# Side-chain swaps in a nanobody against a DUF3553 domain

The target was a DUF3553 domain-containing protein from Bacteroidota.

Target sequence: MVEHTPSSDFVASDTSGLKEGDKVEHQKFGFGVVIKMEGAAHNPIATVKFDQNGEKKIMLNYAKLRIL

Starting nanobody, numbered sequentially along the chain: QVQLQESGGGLVQPGGSLRLSCAASGRTFGILSMGWFRQAPGKGREFVASIGGSGSNTDYTDSVKGRFTISRDNAKNTMYLQMNNLKPEDTATYYCARPDDDIFTVREEDYDHWGQGTQVTVSS

Backbone model:
Amino acid sequence: MVEHTPSSDFVASDTSGLKEGDKVEHQKFGFGVVIKMEGAAHNPIATVKFDQNGEKKIMLNYAKLRIL
Amino acid sequence: QVQLQESGGGLVQPGGSLRLSCAASGRTFGILSMGWFRQAPGKGREFVASIGGSGSNTDYTDSVKGRFTISRDNAKNTMYLQMNNLKPEDTATYYCARPDDDIFTVREEDYDHWGQGTQVTVSS
């Protein structure tokens, strides 16, 4: 596990518009790209392929993600 | 500090049912996923089921689909595993677990906190 230091301008984004192909920064897991969207409409999950931490499914309702 | 305590294991005949509970203590219960894993003697620990923070996202290993149901009651800080139609192959120590992060995962290495386990034995 490579622990990420967040960008100095990190503010978690509203993820309601997140889609496949979007580039993101996670507070802990660093930079990655969204490769799949799934989950119930009121509890969506994004699969993100992180550059240094592999694929993870992120629960979007409380995600610490910044959309780039 | 998060602590997890399993209960509800026991000896049951094939075809029987058990309900496992996992009581969680600590602060961030309603937003983190949780999971069940199991380990038979001489084998590695394997994924059984996971549930998202709200309770609506679930995943199961193929061998338990249709027989096991994961659920949670966030007001009670408790996760459950209802196990129906139990088979000898289900015999194992069952562990509950929780990551520290906003992830929904089936991978053992993503879970940061573990209970001590409860034994389930299915035999005639």
């Amino acid at each position: 596990m490579v622990e990420h230091t967040p960008s100095s301008d990190f503010v978690a984004s509203d993820t309601s518009g997140l889609k496949e192909g979007d580039k993101v920064e996670h507070q802990k897991f660093g930079f990655g790209v969204v490769i799949k969207m799934e989950g119930a409409a009121h509890n969506p999950i994004a699969t993100v392929k992180f550059d240094q931490n592999g694929e993870k499914k992120i629960m979007l309702n409380y995600a610490k993600l910044r959309i780039l | 500090q998060v602590q997890l305590q399993e209960s509800g294991g026991g000896l049951v005949q094939p075809g029987g049912s058990l309900r496992l509970s996992c009581a969680a203590s600590g602060r961030t219960f309603g937003i983190l996923s949780m999971g069940w894993f199991r380990q038979a003697p001489g084998k590695g620990r394997e994924f059984v089921a996971s549930i998202g923070g709200s309770g609506s996202n679930t995943d199961y290993t193929d061998s338990v689909k249709g027989r096991f149901t994961i659920s949670r009651d966030n007001a009670k800080n408790t996760m459950y595993l209802q196990m129906n139609n139990l088979k000898p192959e289900d015999t194992a120590t069952y562990y509950c677990a929780r990551p520290d992060d906003d992830i929904f995962t089936v991978r053992e290495e993503d879970y940061d906190h573990w209970g001590q386990g409860t034994q389930v034995t299915v035999s005639s």

All structures and binding effects here were computed rather than measured, and could be mistaken.

## G53F/N57Q/F104R

This mutant was predicted to bind worse than the starting nanobody. In the original, CDR2 Asn57 and CDR3 Phe104 both rested against target Ile45, and Phe104 also touched target Lys57 and Met59. Arginine may have suited that greasy, lysine-flanked patch poorly, but the model gave no reliable pose to check.

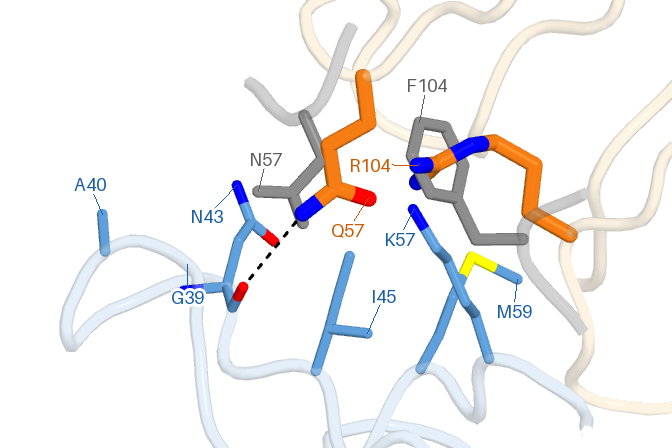
N57Q and F104R near target Ile45, Lys57 and Met59, with old side chains gray, new ones orange and target residues blue. These views use one predicted model apiece and draw its polar contacts as dashes; the description keeps to bonds found in a majority of the models.

## S54Y/S56H/N57R

The modelled interaction got weaker. All three original CDR2 residues had hydrogen-bonded to target Asn43, with Asn57 reaching its backbone. Larger side chains might have crowded that loop, though their placement was uncertain.

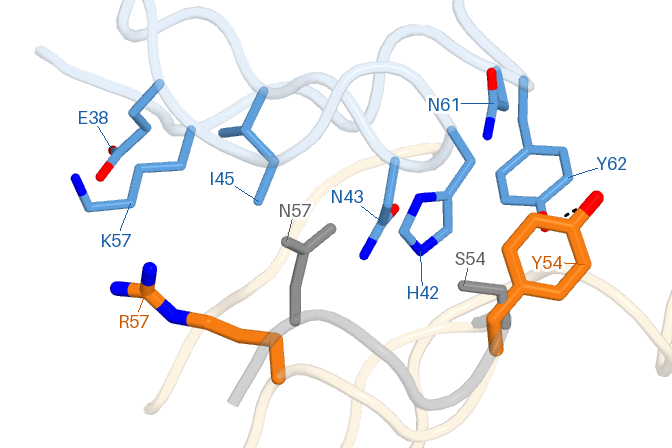
N57R and S54Y near target His42, Asn43 and Ile45.

## L32Y/I103L/F104A

These swaps were predicted to destabilize the complex. CDR1 Leu32 had only grazed target Met59, while CDR3 Ile103 lay against target Phe29 and Lys56. Removing the neighboring Phe104 ring was a plausible cost, but no dependable pose emerged.

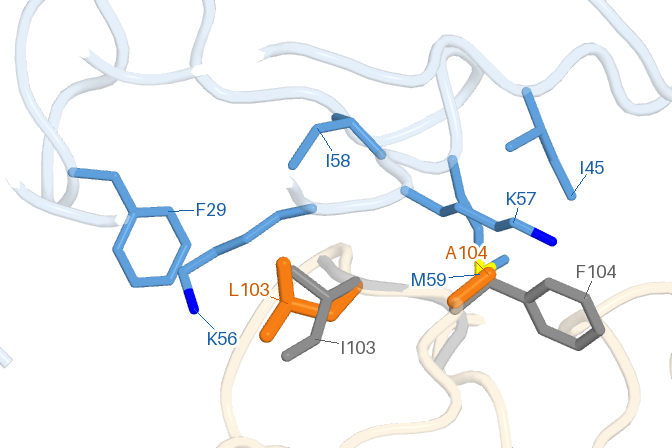
I103L and F104A near target Phe29, Ile45 and Met59.

## I31E/G53S/S54D

The nanobody was predicted to bind much more tightly, and this mutant became the incumbent. In CDR2, Ser53 packed on target Met59, which glycine had hardly reached, and hydrogen-bonded to target Asn43. Asp54 kept the old serine's bond to Asn43 and added one to target His42, although binder Ser56 lost its Asn43 bond. CDR1 Glu31 lay against target Tyr62, as isoleucine had. Short polar groups seemed to suit the His42/Asn43 loop, but no swap was isolated.

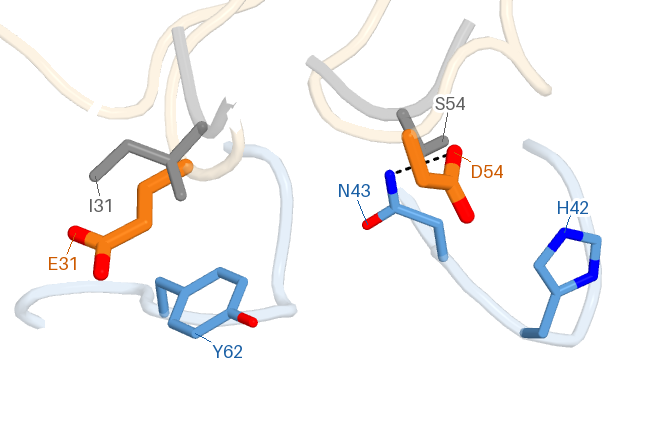
S54D and I31E with target His42, Asn43 and Tyr62.

## S33A/D101E/D102F

Predicted binding was weaker than the incumbent's. CDR1 Ala33 still touched target Met59, but CDR3 Glu101 lacked aspartate's salt bridge to target Lys28. Phe102 kept the backbone bond to Met59 and packed on target Tyr62 and Ala63, giving up hydrogen bonds to target His26 and the Lys64 backbone. Binder Ser53 also lost its bond to target Asn43. The polar losses apparently outweighed the new packing.

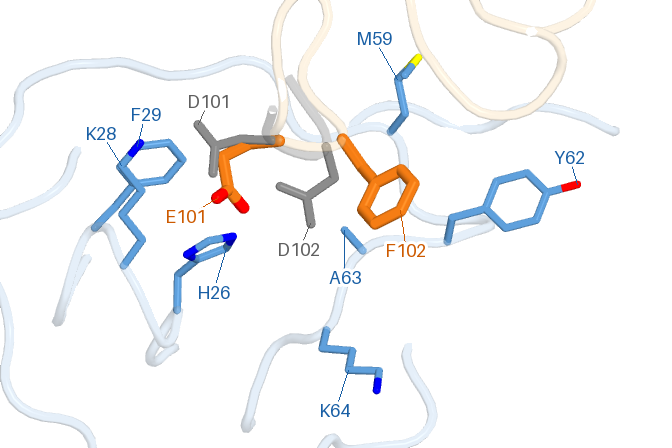
D102F and D101E near target His26, Lys28 and Tyr62.

## S53W/N57D/F104A

This combination was predicted to weaken binding sharply, and it had no trustworthy pose. Tryptophan may have been too large for Ser53's spot by target Asn43 and Met59. The other two swaps altered both residues covering target Ile45.

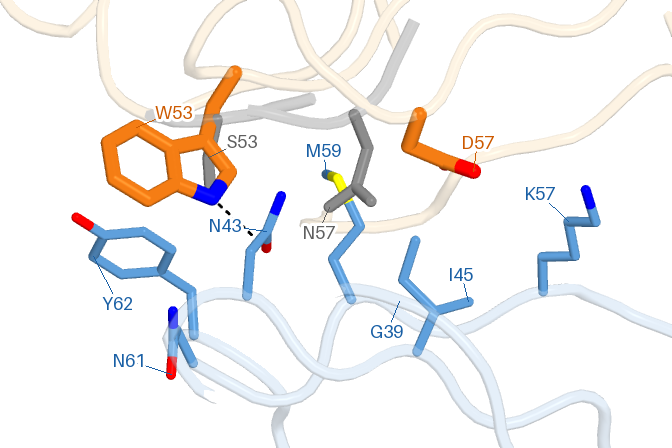
S53W and N57D near target Asn43, Ile45 and Met59.

## L32N/S33A/F104L

The mutant was predicted to bind worse. The two CDR1 swaps changed little at target Met59. Leu104 preserved the backbone bond to target Lys57 but lost phenylalanine's packing on that residue and Ile45, suggesting that the ring's reach mattered. Binder Ser53's bond to target Asn43 also went.

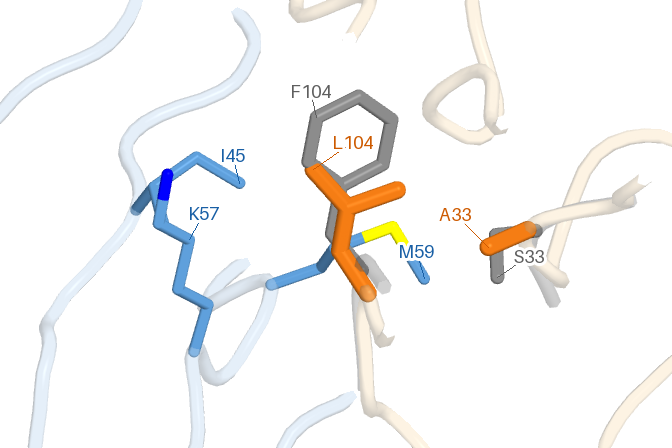
F104L and S33A with target Ile45, Lys57 and Met59.

## G52P/D54L/I103W

The modelled interaction became far weaker, with no convincing pose. Leucine could not make Asp54's side-chain bonds to target His42 and Asn43. Proline might also have distorted CDR2, and tryptophan might have overfilled the space by target Phe29 and Lys56.

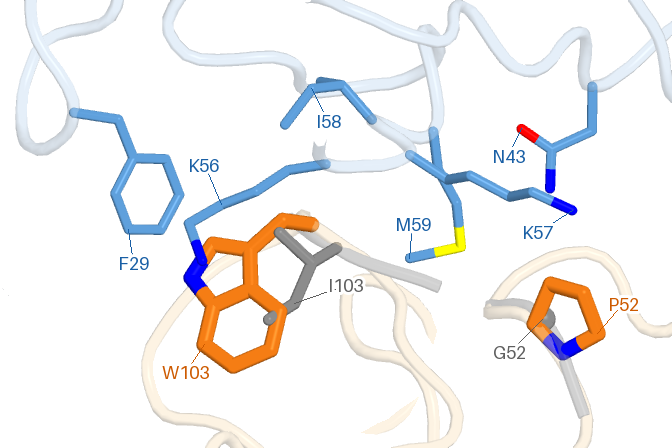
I103W and G52P laid onto the incumbent's pose, near target Phe29, Lys56 and Met59.

## G30D/N57G/I103L

These swaps were predicted to weaken binding. Position 30 in CDR1 stayed peripheral, and Leu103 kept isoleucine's partners. The likelier cost was Gly57, which gave up asparagine's packing on target Ile45 and its bonds to the Ala40 and Asn43 backbone. Binder Ser56 replaced Ser53 in bonding to Asn43.

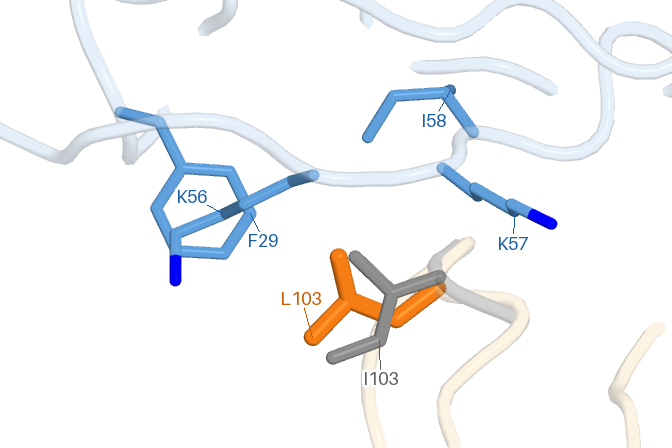
I103L near target Phe29 and Lys56.

## S33D/S56T/D101Y

The complex was predicted to be strongly destabilized. Asp33 largely lost contact with target Met59, a nonpolar partner ill suited to a carboxylate. Tyr101 touched target His26 and Lys28, but the Lys28 salt bridge and Phe29 packing were gone. Thr56 stayed marginal, so the other two swaps were the likelier causes.

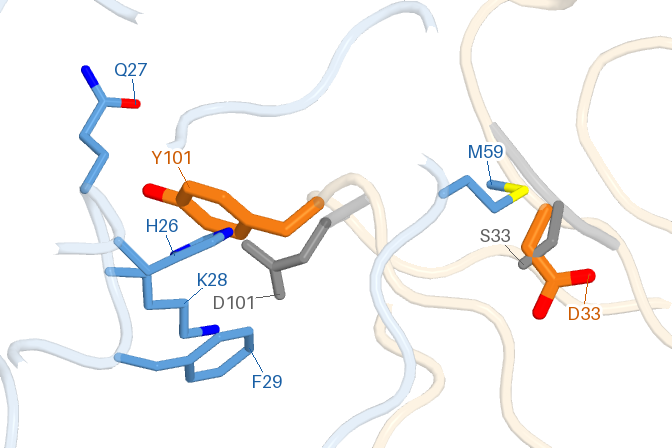
D101Y and S33D near target Lys28, Phe29 and Met59.

## E31W/D54Y/D101W

This aromatic trio was predicted to bind more weakly. Trp31 left target Tyr62, and Tyr54 packed there instead of bonding to target His42 and Asn43. Trp101 spread across target His26 through Phe29 and Lys64 but could not form the Lys28 salt bridge. Broader packing apparently did not repay the polar losses.

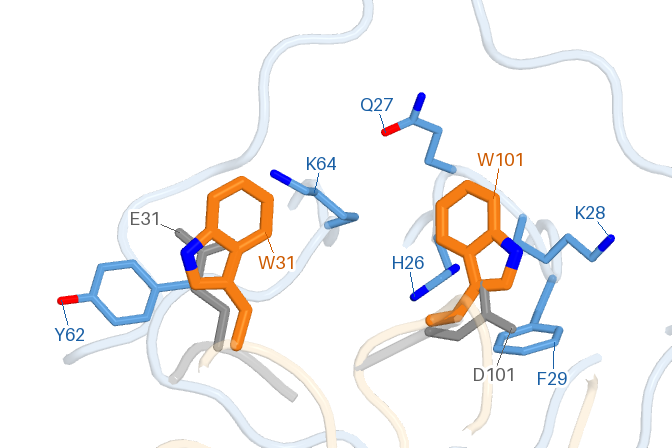
D101W and E31W near target Lys28, Phe29 and Tyr62.

## D54T/S56L/N57R

Predicted binding got much worse. Thr54 lost the bonds to target His42 and Asn43, where Leu56 now packed. Arg57 traded asparagine's backbone partners for a salt bridge to target Glu38, but sat near the like-charged target Lys57. Binder Ser53 lost its Asn43 bond and Phe104 its Ile45 contact. One new ion pair seemed poor compensation.

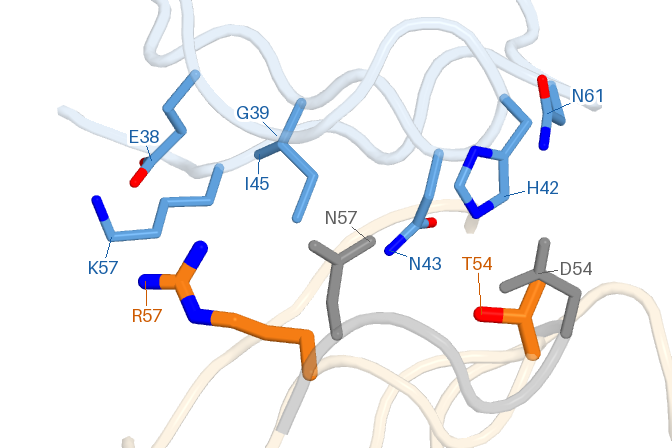
N57R and D54T near target Glu38, Asn43 and Lys57.

## S33A/I103L/D110E

These conservative swaps were predicted to strengthen binding and were carried forward. Ala33 still met target Met59, Leu103 still met target Phe29 and Lys56, and CDR3 Glu110 kept the Lys56 salt bridge. The unchanged contacts did not explain the gain. S33A and I103L had each appeared in weaker mutants, showing how little a grouped result says about one swap.

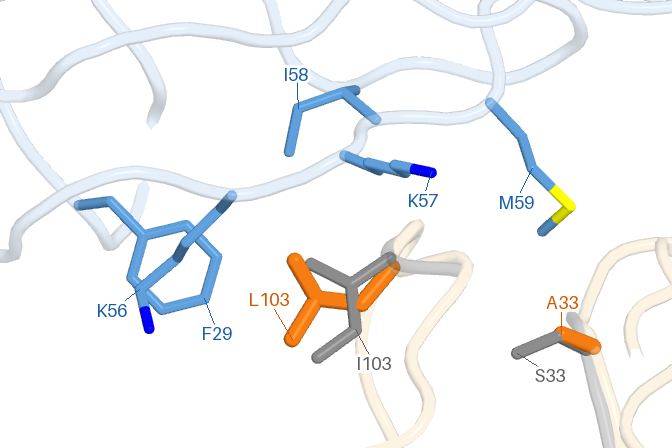
I103L and S33A with target Phe29, Lys56 and Met59.

## N57I/D102F/L103I

Predicted binding was about level, so the incumbent stayed. Ile57 packed on target Ile45 without asparagine's hydrogen bonds, while binder Phe104 lost that contact. Phe102 again exchanged polar bonds for packing on target Tyr62, and Ile103 touched target Phe29 but not Lys56. Gains and losses may have cancelled.

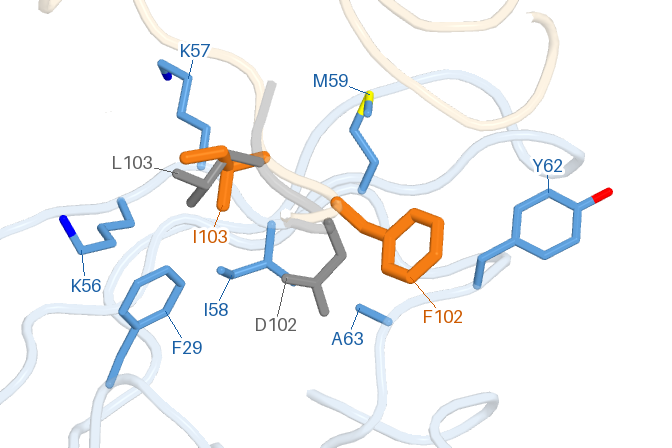
D102F and L103I near target Phe29, Lys56 and Tyr62.

## L32Y/D101E/D102F

This mutant was predicted to bind better and became the incumbent. Tyr32, like leucine, only brushed target Met59. Glu101 packed on target His26, Lys28 and Phe29, and Phe102 on target Tyr62 and Ala63. Asp102's side-chain bonds were lost, as were binder Asn57's hydrogen bonds and Phe104's contact with target Ile45.

The same two CDR3 swaps had featured in a weaker mutant earlier. This time binder Asp100 took over the Lys28 salt bridge, which may explain the difference, although the accompanying swaps differed too.

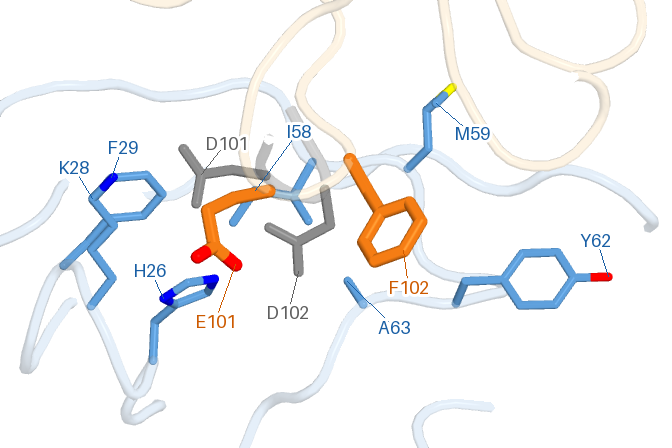
D102F and D101E near target Lys28, Phe29, Tyr62 and Ala63.

## S53G/D100N/F102H

The modelled interaction weakened. Gly53 almost lost touch with target Met59, and His102 kept target Tyr62 but not Ala63. Asn100 offered target Lys28 only a hydrogen bond, though binder Glu101 picked up the salt bridge and Phe104 regained target Ile45. Thinner packing at 53 and 102 was a plausible cause.

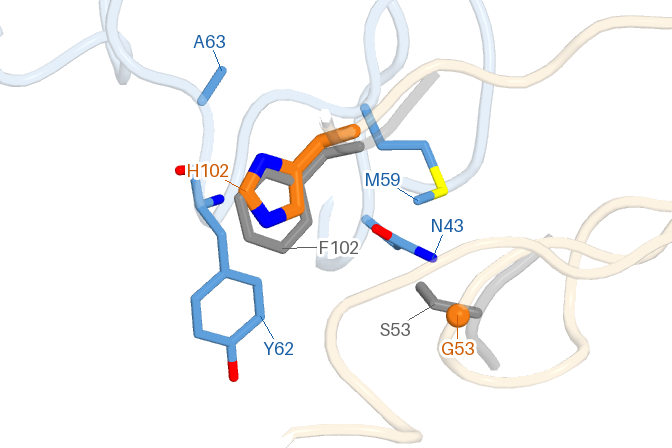
F102H and S53G near target Met59, Tyr62 and Ala63.

## E31Y/S53Y/R107H

The nanobody was predicted to bind far more weakly. Tyr31 stayed on target Tyr62, and Tyr53 gained hydrogen bonds to target Asn43 and Asn61, while binder Asp54 stopped packing on Asn43. In CDR3, His107 made no stable contact, whereas arginine had bonded to the target Glu55 backbone despite nearby Lys56. Losing that bond or crowding CDR2 may have hurt, but the contacts did not readily explain so large a drop.

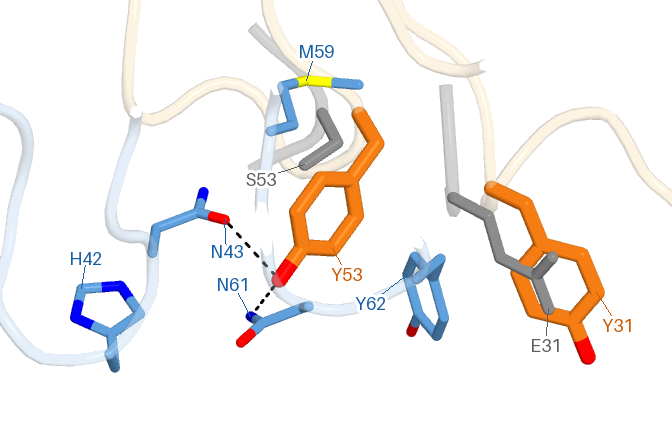
S53Y and E31Y near target Asn43, Asn61 and Tyr62.

## S53G/D54G/L103H

These swaps were predicted to destabilize the complex greatly. The glycines gave up packing on target Met59 and bonds to His42 and Asn43, though Gly54's backbone reached target Tyr62. His103 kept target Phe29 but not Lys56, and binder Asp100 lost its Lys28 salt bridge. New bonds from binder Ser56 and Asn57 to Asn43 apparently could not compensate.

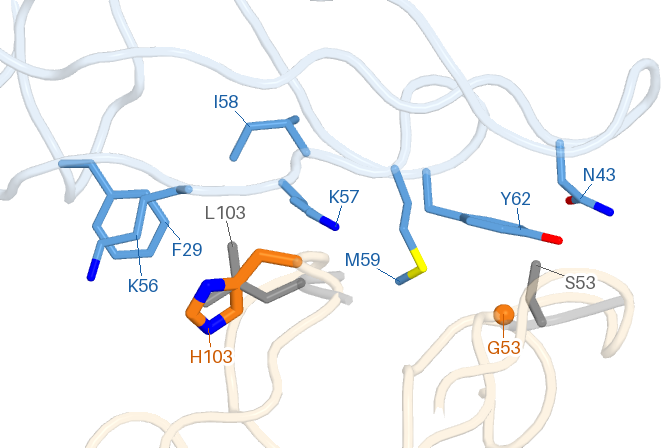
L103H and S53G near target Phe29, Lys56 and Met59.

## I31E/L32Y/S33A/G53S/S54D/D101E/D102F/I103L/D110E

The best design overall was the incumbent left by L32Y/D101E/D102F. It had a confidently modelled interface and was predicted to bind far more tightly than the starting nanobody.

Final sequence: QVQLQESGGGLVQPGGSLRLSCAASGRTFGEYAMGWFRQAPGKGREFVASIGSDGSNTDYTDSVKGRFTISRDNAKNTMYLQMNNLKPEDTATYYCARPDEFLFTVREEEYDHWGQGTQVTVSS

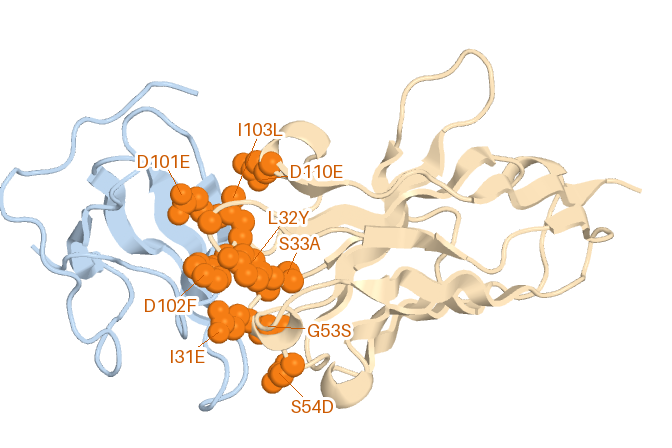
The final complex, with the target pale blue, the nanobody pale orange and changed side chains as orange spheres.

The predictions favored a CDR3 that made backbone hydrogen bonds from positions 102 and 104 to target Met59 and Lys57. Around these sat a medium aliphatic residue at 103 against target Phe29, and phenylalanine at 104. Position 102 accepted aspartate or, in the right setting, phenylalanine against target Tyr62 and Ala63. Acids at 100 or 101 and at 110 paired with target Lys28 and Lys56, while Arg107 held the target Glu55 backbone.

In CDR2, the models preferred Ser53 against target Met59, Asp54 bonding to target His42 and Asn43, and an uncharged side chain at 57 covering target Ile45. In CDR1, they favored Glu31 on target Tyr62 and a small, neutral residue at 33 beside Met59.

Since swaps always came in groups, the warnings are inferences. The predictions argued against bulky residues at 53, losing Asp54, arginine or glycine at 57, a charge at 33, aromatics at 101 and replacing Phe104.